# Fitting a nanobody to the acidic and aromatic face of a Fusobacterium antitoxin

A surface that mixes carboxylates with aromatic rings poses two problems at once. A partner must cover the nonpolar groups, yet compensate any charge that it strips of water. The target here, an antitoxin from Fusobacterium, presented such a surface across its helices and loops. All structures and effects on binding described below were computational predictions, not measurements.

Target sequence: MVLKFHYIKNKNNIFQSCEVNEKYKFISFYLHNPIDCKNFLKFTKKALEENLKKDISGEAVAAELDIEENKIIIYDIDTYFDGDEPDELLEIKKEDLIYILDRWIKFLEKPITDENYEEIFEMEDPVVKVLKDGKYVII

Starting nanobody: QLQLVESGGGLVQAGGSMRLSCAASGTEILLIMGWHRQAPGKQRELVAKISGGTITYDDSVKGRFTISRDNTKNTVYLQMNSLKVEDTAVYYCAALSYGENLSLYWGQGTQVTVSS

Computed backbone of the complex, before any changes:
Amino acid sequence: MVLKFHYIKNKNNIFQSCEVNEKYKFISFYLHNPIDCKNFLKFTKKALEENLKKDISGEAVAAELDIEENKIIIYDIDTYFDGDEPDELLEIKKEDLIYILDRWIKFLEKPITDENYEEIFEMEDPVVKVLKDGKYVII
Amino acid sequence: QLQLVESGGGLVQAGGSMRLSCAASGTEILLIMGWHRQAPGKQRELVAKISGGTITYDDSVKGRFTISRDNTKNTVYLQMNSLKVEDTAVYYCAALSYGENLSLYWGQGTQVTVSS
Repeated sequence: MVLKFHYIKNKNNIFQSCEVNEKYKFISFYLHNPIDCKNFLKFTKKALEENLKKDISGEAVAAELDIEENKIIIYDIDTYFDGDEPDELLEIKKEDLIYILDRWIKFLEKPITDENYEEIFEMEDPVVKVLKDGKYVII
Repeated sequence: QLQLVESGGGLVQAGGSMRLSCAASGTEILLIMGWHRQAPGKQRELVAKISGGTITYDDSVKGRFTISRDNTKNTVYLQMNSLKVEDTAVYYCAALSYGENLSLYWGQGTQVTVSS
């Protein structure tokens, strides 16, 4: 998985953005929490580091900490509200998500002095599963 | 922190109408509000929801039920028209809110009984 932290200009505003391969889009959706993004991400990082059994879901995606398997399961927030079985889910190692969160928080805290500044880095591929005929298949 | 107060429900004849209300108490940001129902011997299922400006209905209630939201009162309404016996269920208000963290809240449920 390749992540890019960079800036997007939208009319009169400049925003921090995370790009990932389309296959891993739930990572980007998790990082792009509006309004309280830094507080949410700091809360989430602490909850993961301490193995707290708290809801770490974001606004666009739900997230579940599997303490026994040491992984985070991420899927669509509407599926979470609806109570349905997710059609697609992403599984990432807890330590990998902590690293991504730490790096993203630092990027969000960085003063914007160069609009062309970017950070590109590679992580181990998360596991993406899709529901086919009542069974999850790795893609 | 968030409390959901449901009102409405009761007995109605088939073809009749009923309105459910759910008021959310508190100052948390409400991302999704909606209604689920649980018929006897069945799992709880989505009926209708509002997420931002988007409204979603279960196919079985489209054209008969209308969900609406009063953001000034943090209240969601479910107008149920052309009621059928198969609409008989306990109806639960649900809210997904953002306080210290994201949380899914449920009302206590209200019985809707549709008689033939």

Residues are numbered sequentially along each chain, without an antibody numbering scheme.

In the starting model, binder residues I32, H36, L46, K49, A94, L96 and L104 surrounded target F81, and K49 formed salt bridges with target D78 and D82. The binder's CDR3 loop also reached target F40 and F43. This design was the first running best, and each trial mutated whichever design then held that place.

## Trial 1: I55L and Y98R

The predicted effect of I55L with Y98R was unfavorable for binding. Binder I55, in CDR2, had made no steady contact, whereas Y98, in CDR3, had rested against target D36 and F40. The variant could not be placed reliably, so its contacts offered no explanation. The starting design was kept.

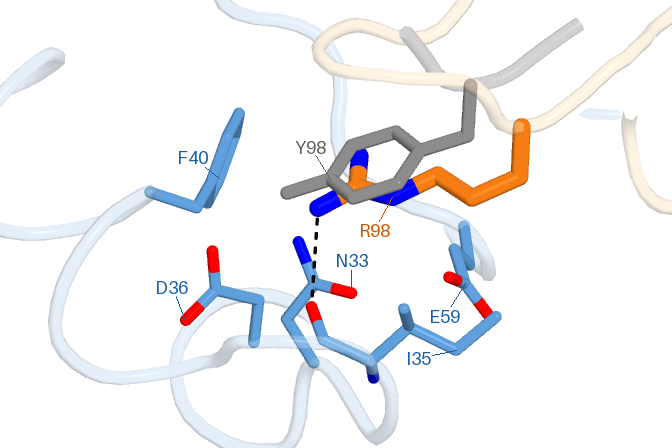
Y98R is shown near target I35, D36, F40 and E59, with the old side chain gray, the new one orange and target residues blue. These views use one predicted model apiece and draw its polar contacts as dashes; the discussion ignores those that don't recur across predictions.

## Trial 2: L31N, K49L, A94W and L96K

Against the target, the form with L31N, K49L, A94W and L96K was predicted to perform far worse than the running best. No dependable pose emerged. Binder L31 had touched target E59, and the other three residues had bordered target F81. Losing the K49 salt bridges, crowding the ring with tryptophan or burying a lysine could each have contributed.

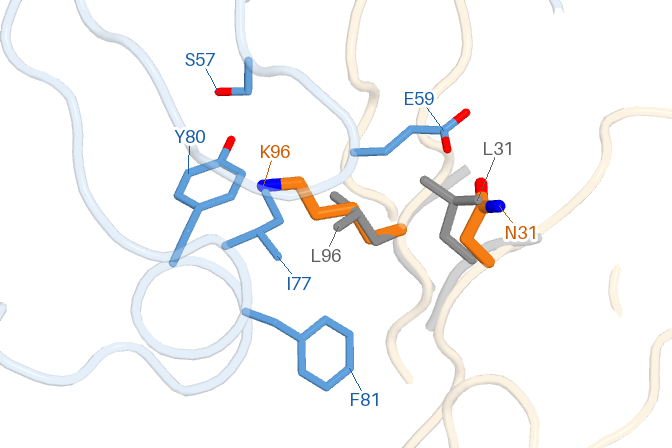
L96K and L31N are overlaid on the earlier pose, beside target E59, I77, Y80 and F81.

## Trial 3: M33V and Y98R

The binder bearing M33V and Y98R was expected to engage the target about as tightly as the running best. Binder position 33 only grazed target F81 with either side chain. R98 exchanged the tyrosine's contacts with target D36 and F40 for packing on I35 and a salt bridge to E59, while binder S51 gained a hydrogen bond to target D78. Gains and losses apparently balanced, and neither mutation was kept.

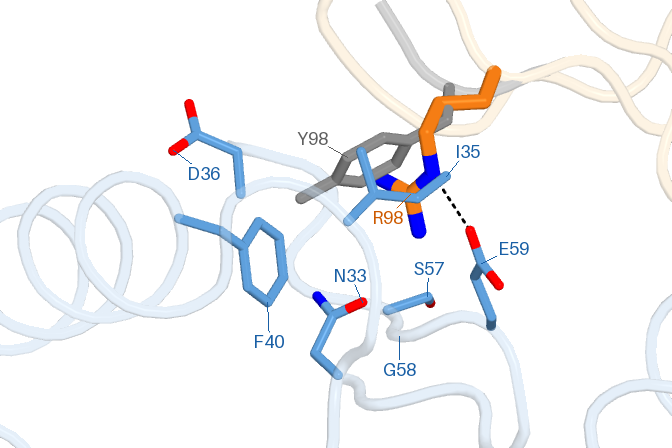
Y98R is shown among target I35, D36, F40 and E59.

## Trial 4: I32L and L104T

With I32L and L104T, the modelled grip on the target was far looser than before. Binder I32 had lain against target F81, and L104 against Y80 and F81. The variant's placement was uncertain, but reshaping one side chain while making the other smaller and more polar may have spoiled the fit around these rings.

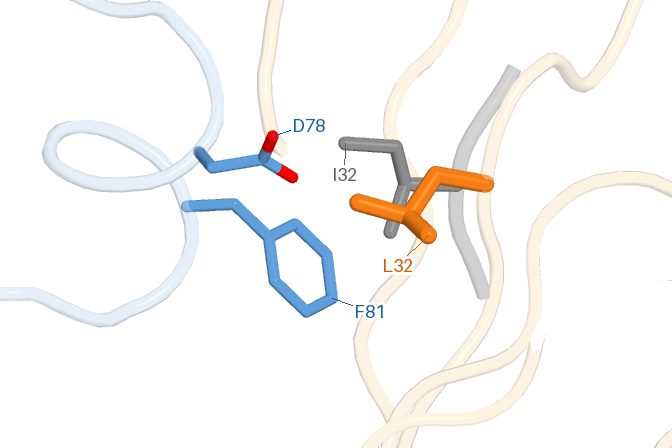
I32L is superimposed on the earlier pose, next to target D78 and F81.

## Trial 5: L31K and Y98H

The computed verdict on L31K with Y98H was a probable large loss of affinity. Binder L31 had packed against target E59, and Y98 against D36 and F40. A lysine near a glutamate might seem complementary, but no trustworthy pose supported such a pairing, and the two mutations could not be judged separately.

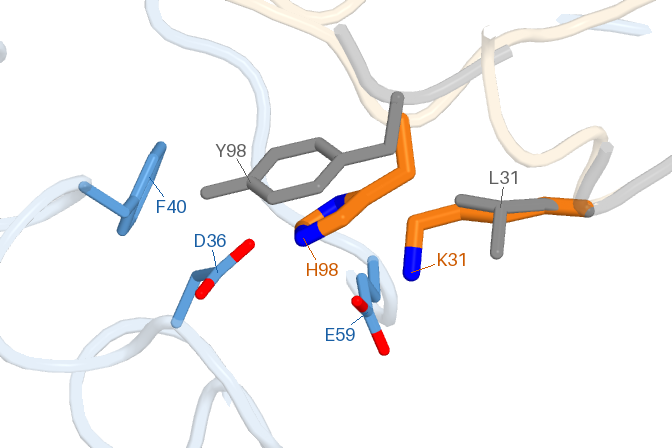
Y98H and L31K are laid onto the earlier pose, with target D36, F40 and E59.

## Trial 6: Y98I and N101G

Y98I together with N101G had an unfavorable predicted effect on binding. Binder N101 had touched target F43 and hydrogen-bonded to the backbone of D55. Glycine removed that side chain and may have loosened CDR3, while isoleucine removed the ring beside target F40. These remained inferences, since the variant had no well-defined pose.

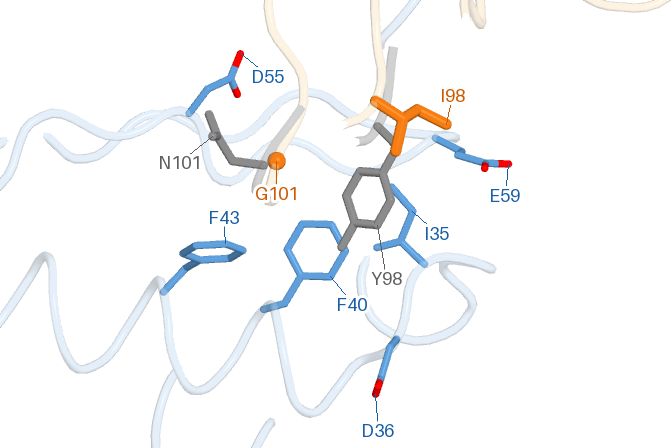
Y98I and N101G are shown with target D36, F40, F43 and D55.

## Trial 7: K49L and L102V

The form carrying K49L and L102V performed far worse than the running best in the prediction. Leucine could not reproduce the salt bridges from binder K49 to target D78 and D82. Valine also shortened binder L102, which had reached target S57, G58 and I77. Lost charge pairing was a plausible cause, although no reliable complex was available to check it.

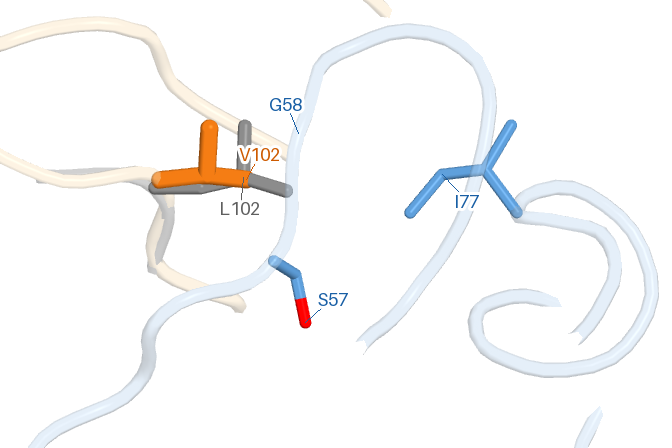
L102V is overlaid on the earlier pose, beside target S57, G58 and I77.

## Trial 8: M33Q, A94I, L102N and L104F

The binder bearing M33Q, A94I, L102N and L104F was predicted to engage the target far less tightly than the running best. Three mutations altered the surroundings of target F81, and L102N put an amide where leucine had met target I77. With the binding geometry unresolved, no single mutation could be blamed.

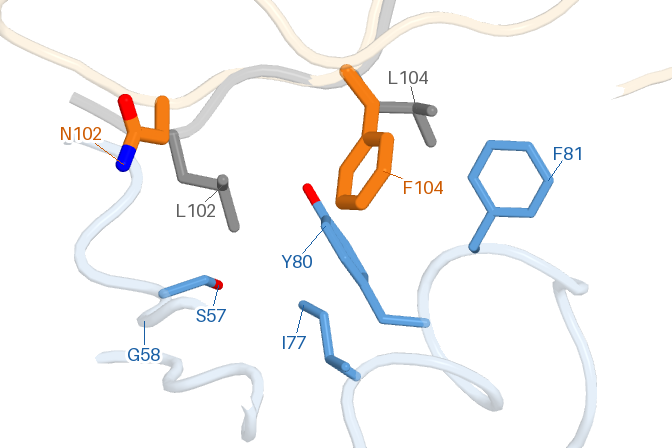
L102N and L104F are placed on the earlier pose, near target S57, I77, Y80 and F81.

## Trial 9: A94T

The A94T variant's computed grip was neither appreciably tighter nor looser than before. Threonine packed against target F81 as alanine had, suggesting room for a slightly larger side chain but little benefit from it. The starting design remained the running best.

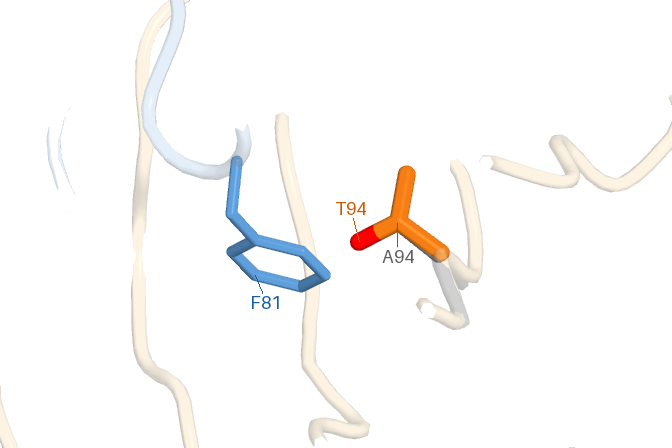
A94T is shown beside target F81.

## Trial 10: I32W and Y98F

For I32W with Y98F, the calculation pointed to a large loss of affinity. Tryptophan may have been too bulky for the space that binder I32 occupied against target F81. Phenylalanine also removed the hydroxyl of binder Y98, a neighbor of target D36 and F40. No convincing pose distinguished these possibilities.

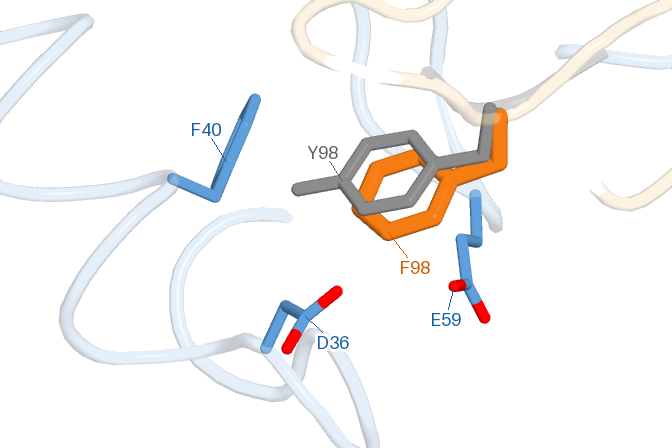
Y98F is superimposed on the earlier pose, with target D36, F40 and E59.

## Trial 11: S51R and L102T

The predicted effect of S51R with L102T was favorable for binding. Binder S51 had scarcely reached target D78, whereas arginine formed a salt bridge with it and a hydrogen bond to the backbone of target E59. T102 gave up the leucine's contacts with target G58 and I77, but stayed against S57 and hydrogen-bonded to its backbone. Binder E100 replaced N101 against target F43, and N101 lost its bond to target D55.

The new polar pairings probably outweighed the losses, although neither mutation was tested alone. Both entered the running best.

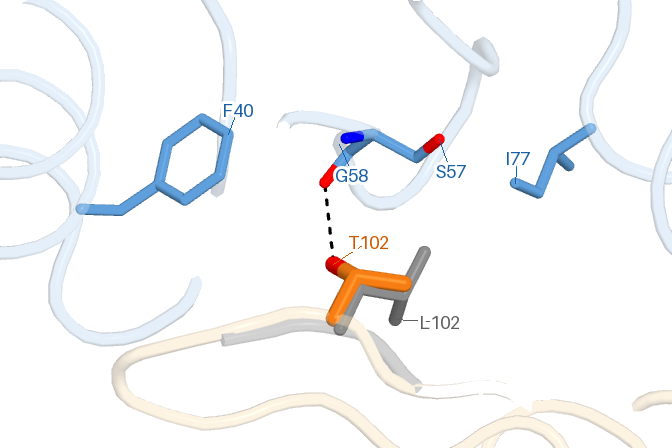
L102T is shown with target F40, S57, G58 and I77.

## Trial 12: I32R

Against the target, the I32R form was predicted to perform worse than the running best. Arginine kept contact with target F81 and added a salt bridge to D78, while binder N101 regained its earlier contacts and T102 added a backbone bond to target S57. However, binder I29, L31 and L46 lost their packing on target I35, E59 and F81, respectively. The added polar contacts apparently did not repay that disturbance, and I32 was retained.

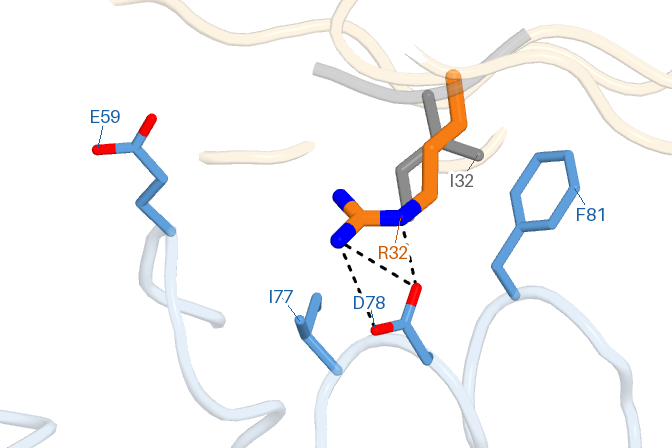
I32R is shown among target E59, I77, D78 and F81.

## Trial 13: K49D and A95V

The binder bearing K49D and A95V was expected to hold the target far less tightly than the running best. No credible pose was found. Binder A95 had only brushed target F81, but K49 had paired with target D78 and D82, which an aspartate would tend to repel. Every replacement of K49 accompanied a large predicted loss, suggesting that its charge mattered, though other mutations were always present.

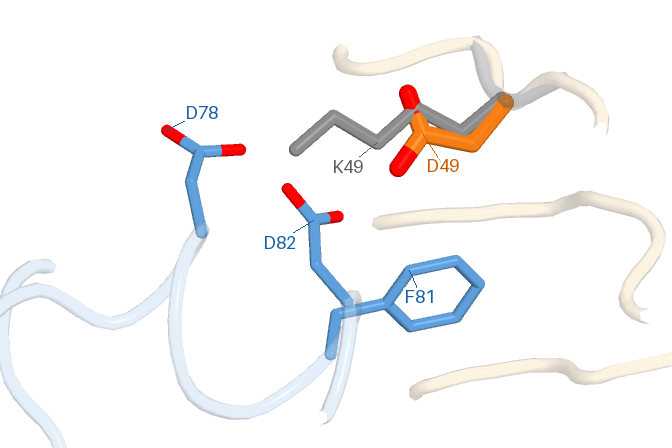
K49D is laid onto the earlier pose, near target D78, F81 and D82.

## Trial 14: I29F, M33V, Y98R and L104F

With I29F, M33V, Y98R and L104F, the modelled grip was tighter than before. Binder F29 preserved the contact with target I35, and V33 remained marginal to target F81. F104 covered both target Y80 and F81, where leucine in the running best had met only F81.

Binder Y98 had by then settled against target N33, I35, F40 and G58, hydrogen-bonding to N33 and the I35 backbone. Arginine retained F40 and packed against target E59, forming a salt bridge. Broader aromatic contact and charge pairing may both have helped, but Y98R had brought no gain in earlier combinations. All four mutations were carried forward.

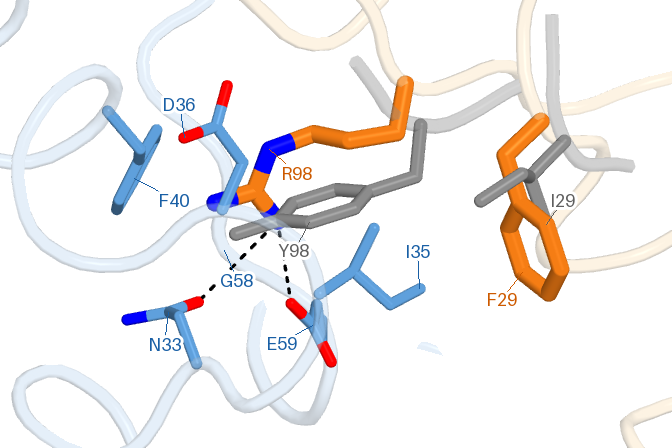
Y98R and I29F are shown with target N33, I35, F40 and E59.

## Trial 15: N101F

The computed verdict on N101F was a probable gain in affinity. Asparagine had touched only target F43, whereas phenylalanine reached F43, A47, K54 and I56. Neighboring binder T102 gained packing and a backbone-to-backbone hydrogen bond with target D55. The ring seemed to fill a largely nonpolar patch and settle CDR3 against the target loop. This single mutation joined the running best.

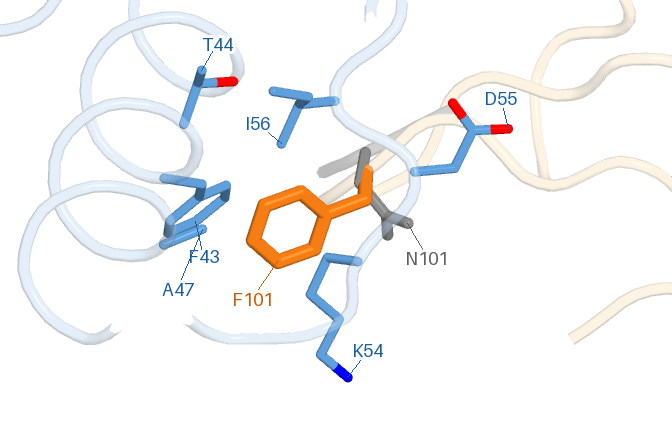
N101F is shown among target F43, A47, K54, D55 and I56.

## Trial 16: F29I, R98K, E100M and F104Y

Together, F29I, R98K, E100M and F104Y had an unfavorable predicted effect. Binder position 29 lost steady contact with target I35. R98, which in the running best lay on target F40 and hydrogen-bonded to the S57 backbone, gave way to a lysine that touched I35 instead. M100 maintained contact with target F43, and Y104 kept both target rings while adding a bond to the F81 backbone. The losses at binder positions 29 and 98 seemed the likelier causes, and the variant was set aside.

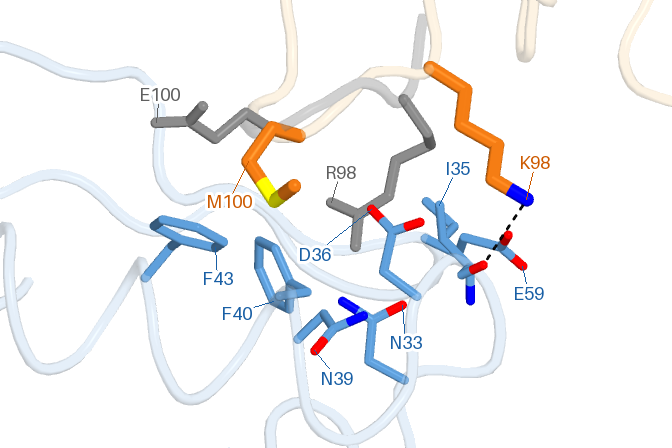
R98K and E100M are shown with target I35, F40, F43 and E59.

## Trial 17: L31I and F104L

The form with L31I and F104L was predicted to perform worse than the running best. Binder I31 still touched target E59, but L104 lost target Y80 and kept only F81. This was consistent with a benefit from a ring at position 104, although altered branching at position 31 could also have contributed. Neither mutation was kept.

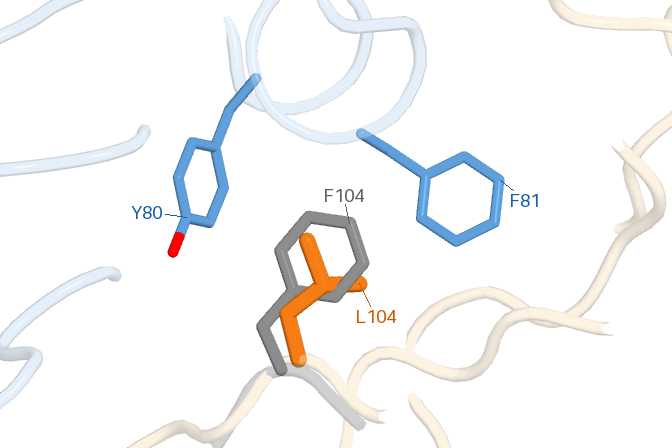
F104L is shown beside target Y80 and F81.

## The resulting design and the target's preferences

The best design was that of trial 15, with far better predicted binding than the starting nanobody. It carried I29F, M33V, S51R, Y98R, N101F, L102T and L104F.

Final sequence: QLQLVESGGGLVQAGGSMRLSCAASGTEFLLIVGWHRQAPGKQRELVAKIRGGTITYDDSVKGRFTISRDNTKNTVYLQMNSLKVEDTAVYYCAALSRGEFTSFYWGQGTQVTVSS

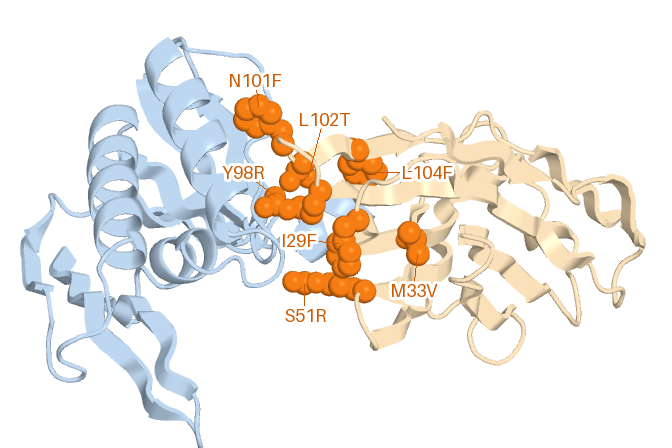
The whole final complex is shown with the target pale blue, the binder pale orange and side chains that differ from the start as orange spheres.

The predictions favored a close, mostly nonpolar enclosure of target F81, built from binder I32, L46, L96, F104 and a small residue at position 94, with H36 bonding to the target backbone. Beside it they favored positive side chains, with K49 facing target D78 and D82, and R51 facing D78.

Along CDR3, the clearest single preference was for phenylalanine at position 101, against the patch around target F43. Binder T102 bonding to the target loop, R98 on target F40 and F29 on target I35 were supported only in combination.

The predictions disfavored arginine at binder position 32, along with combinations that replaced K49, reshaped I32, or put bulky residues at 94 or lysine at 96. On this acidic surface, added positive charge appeared useful only where it left the packing around the aromatic rings intact.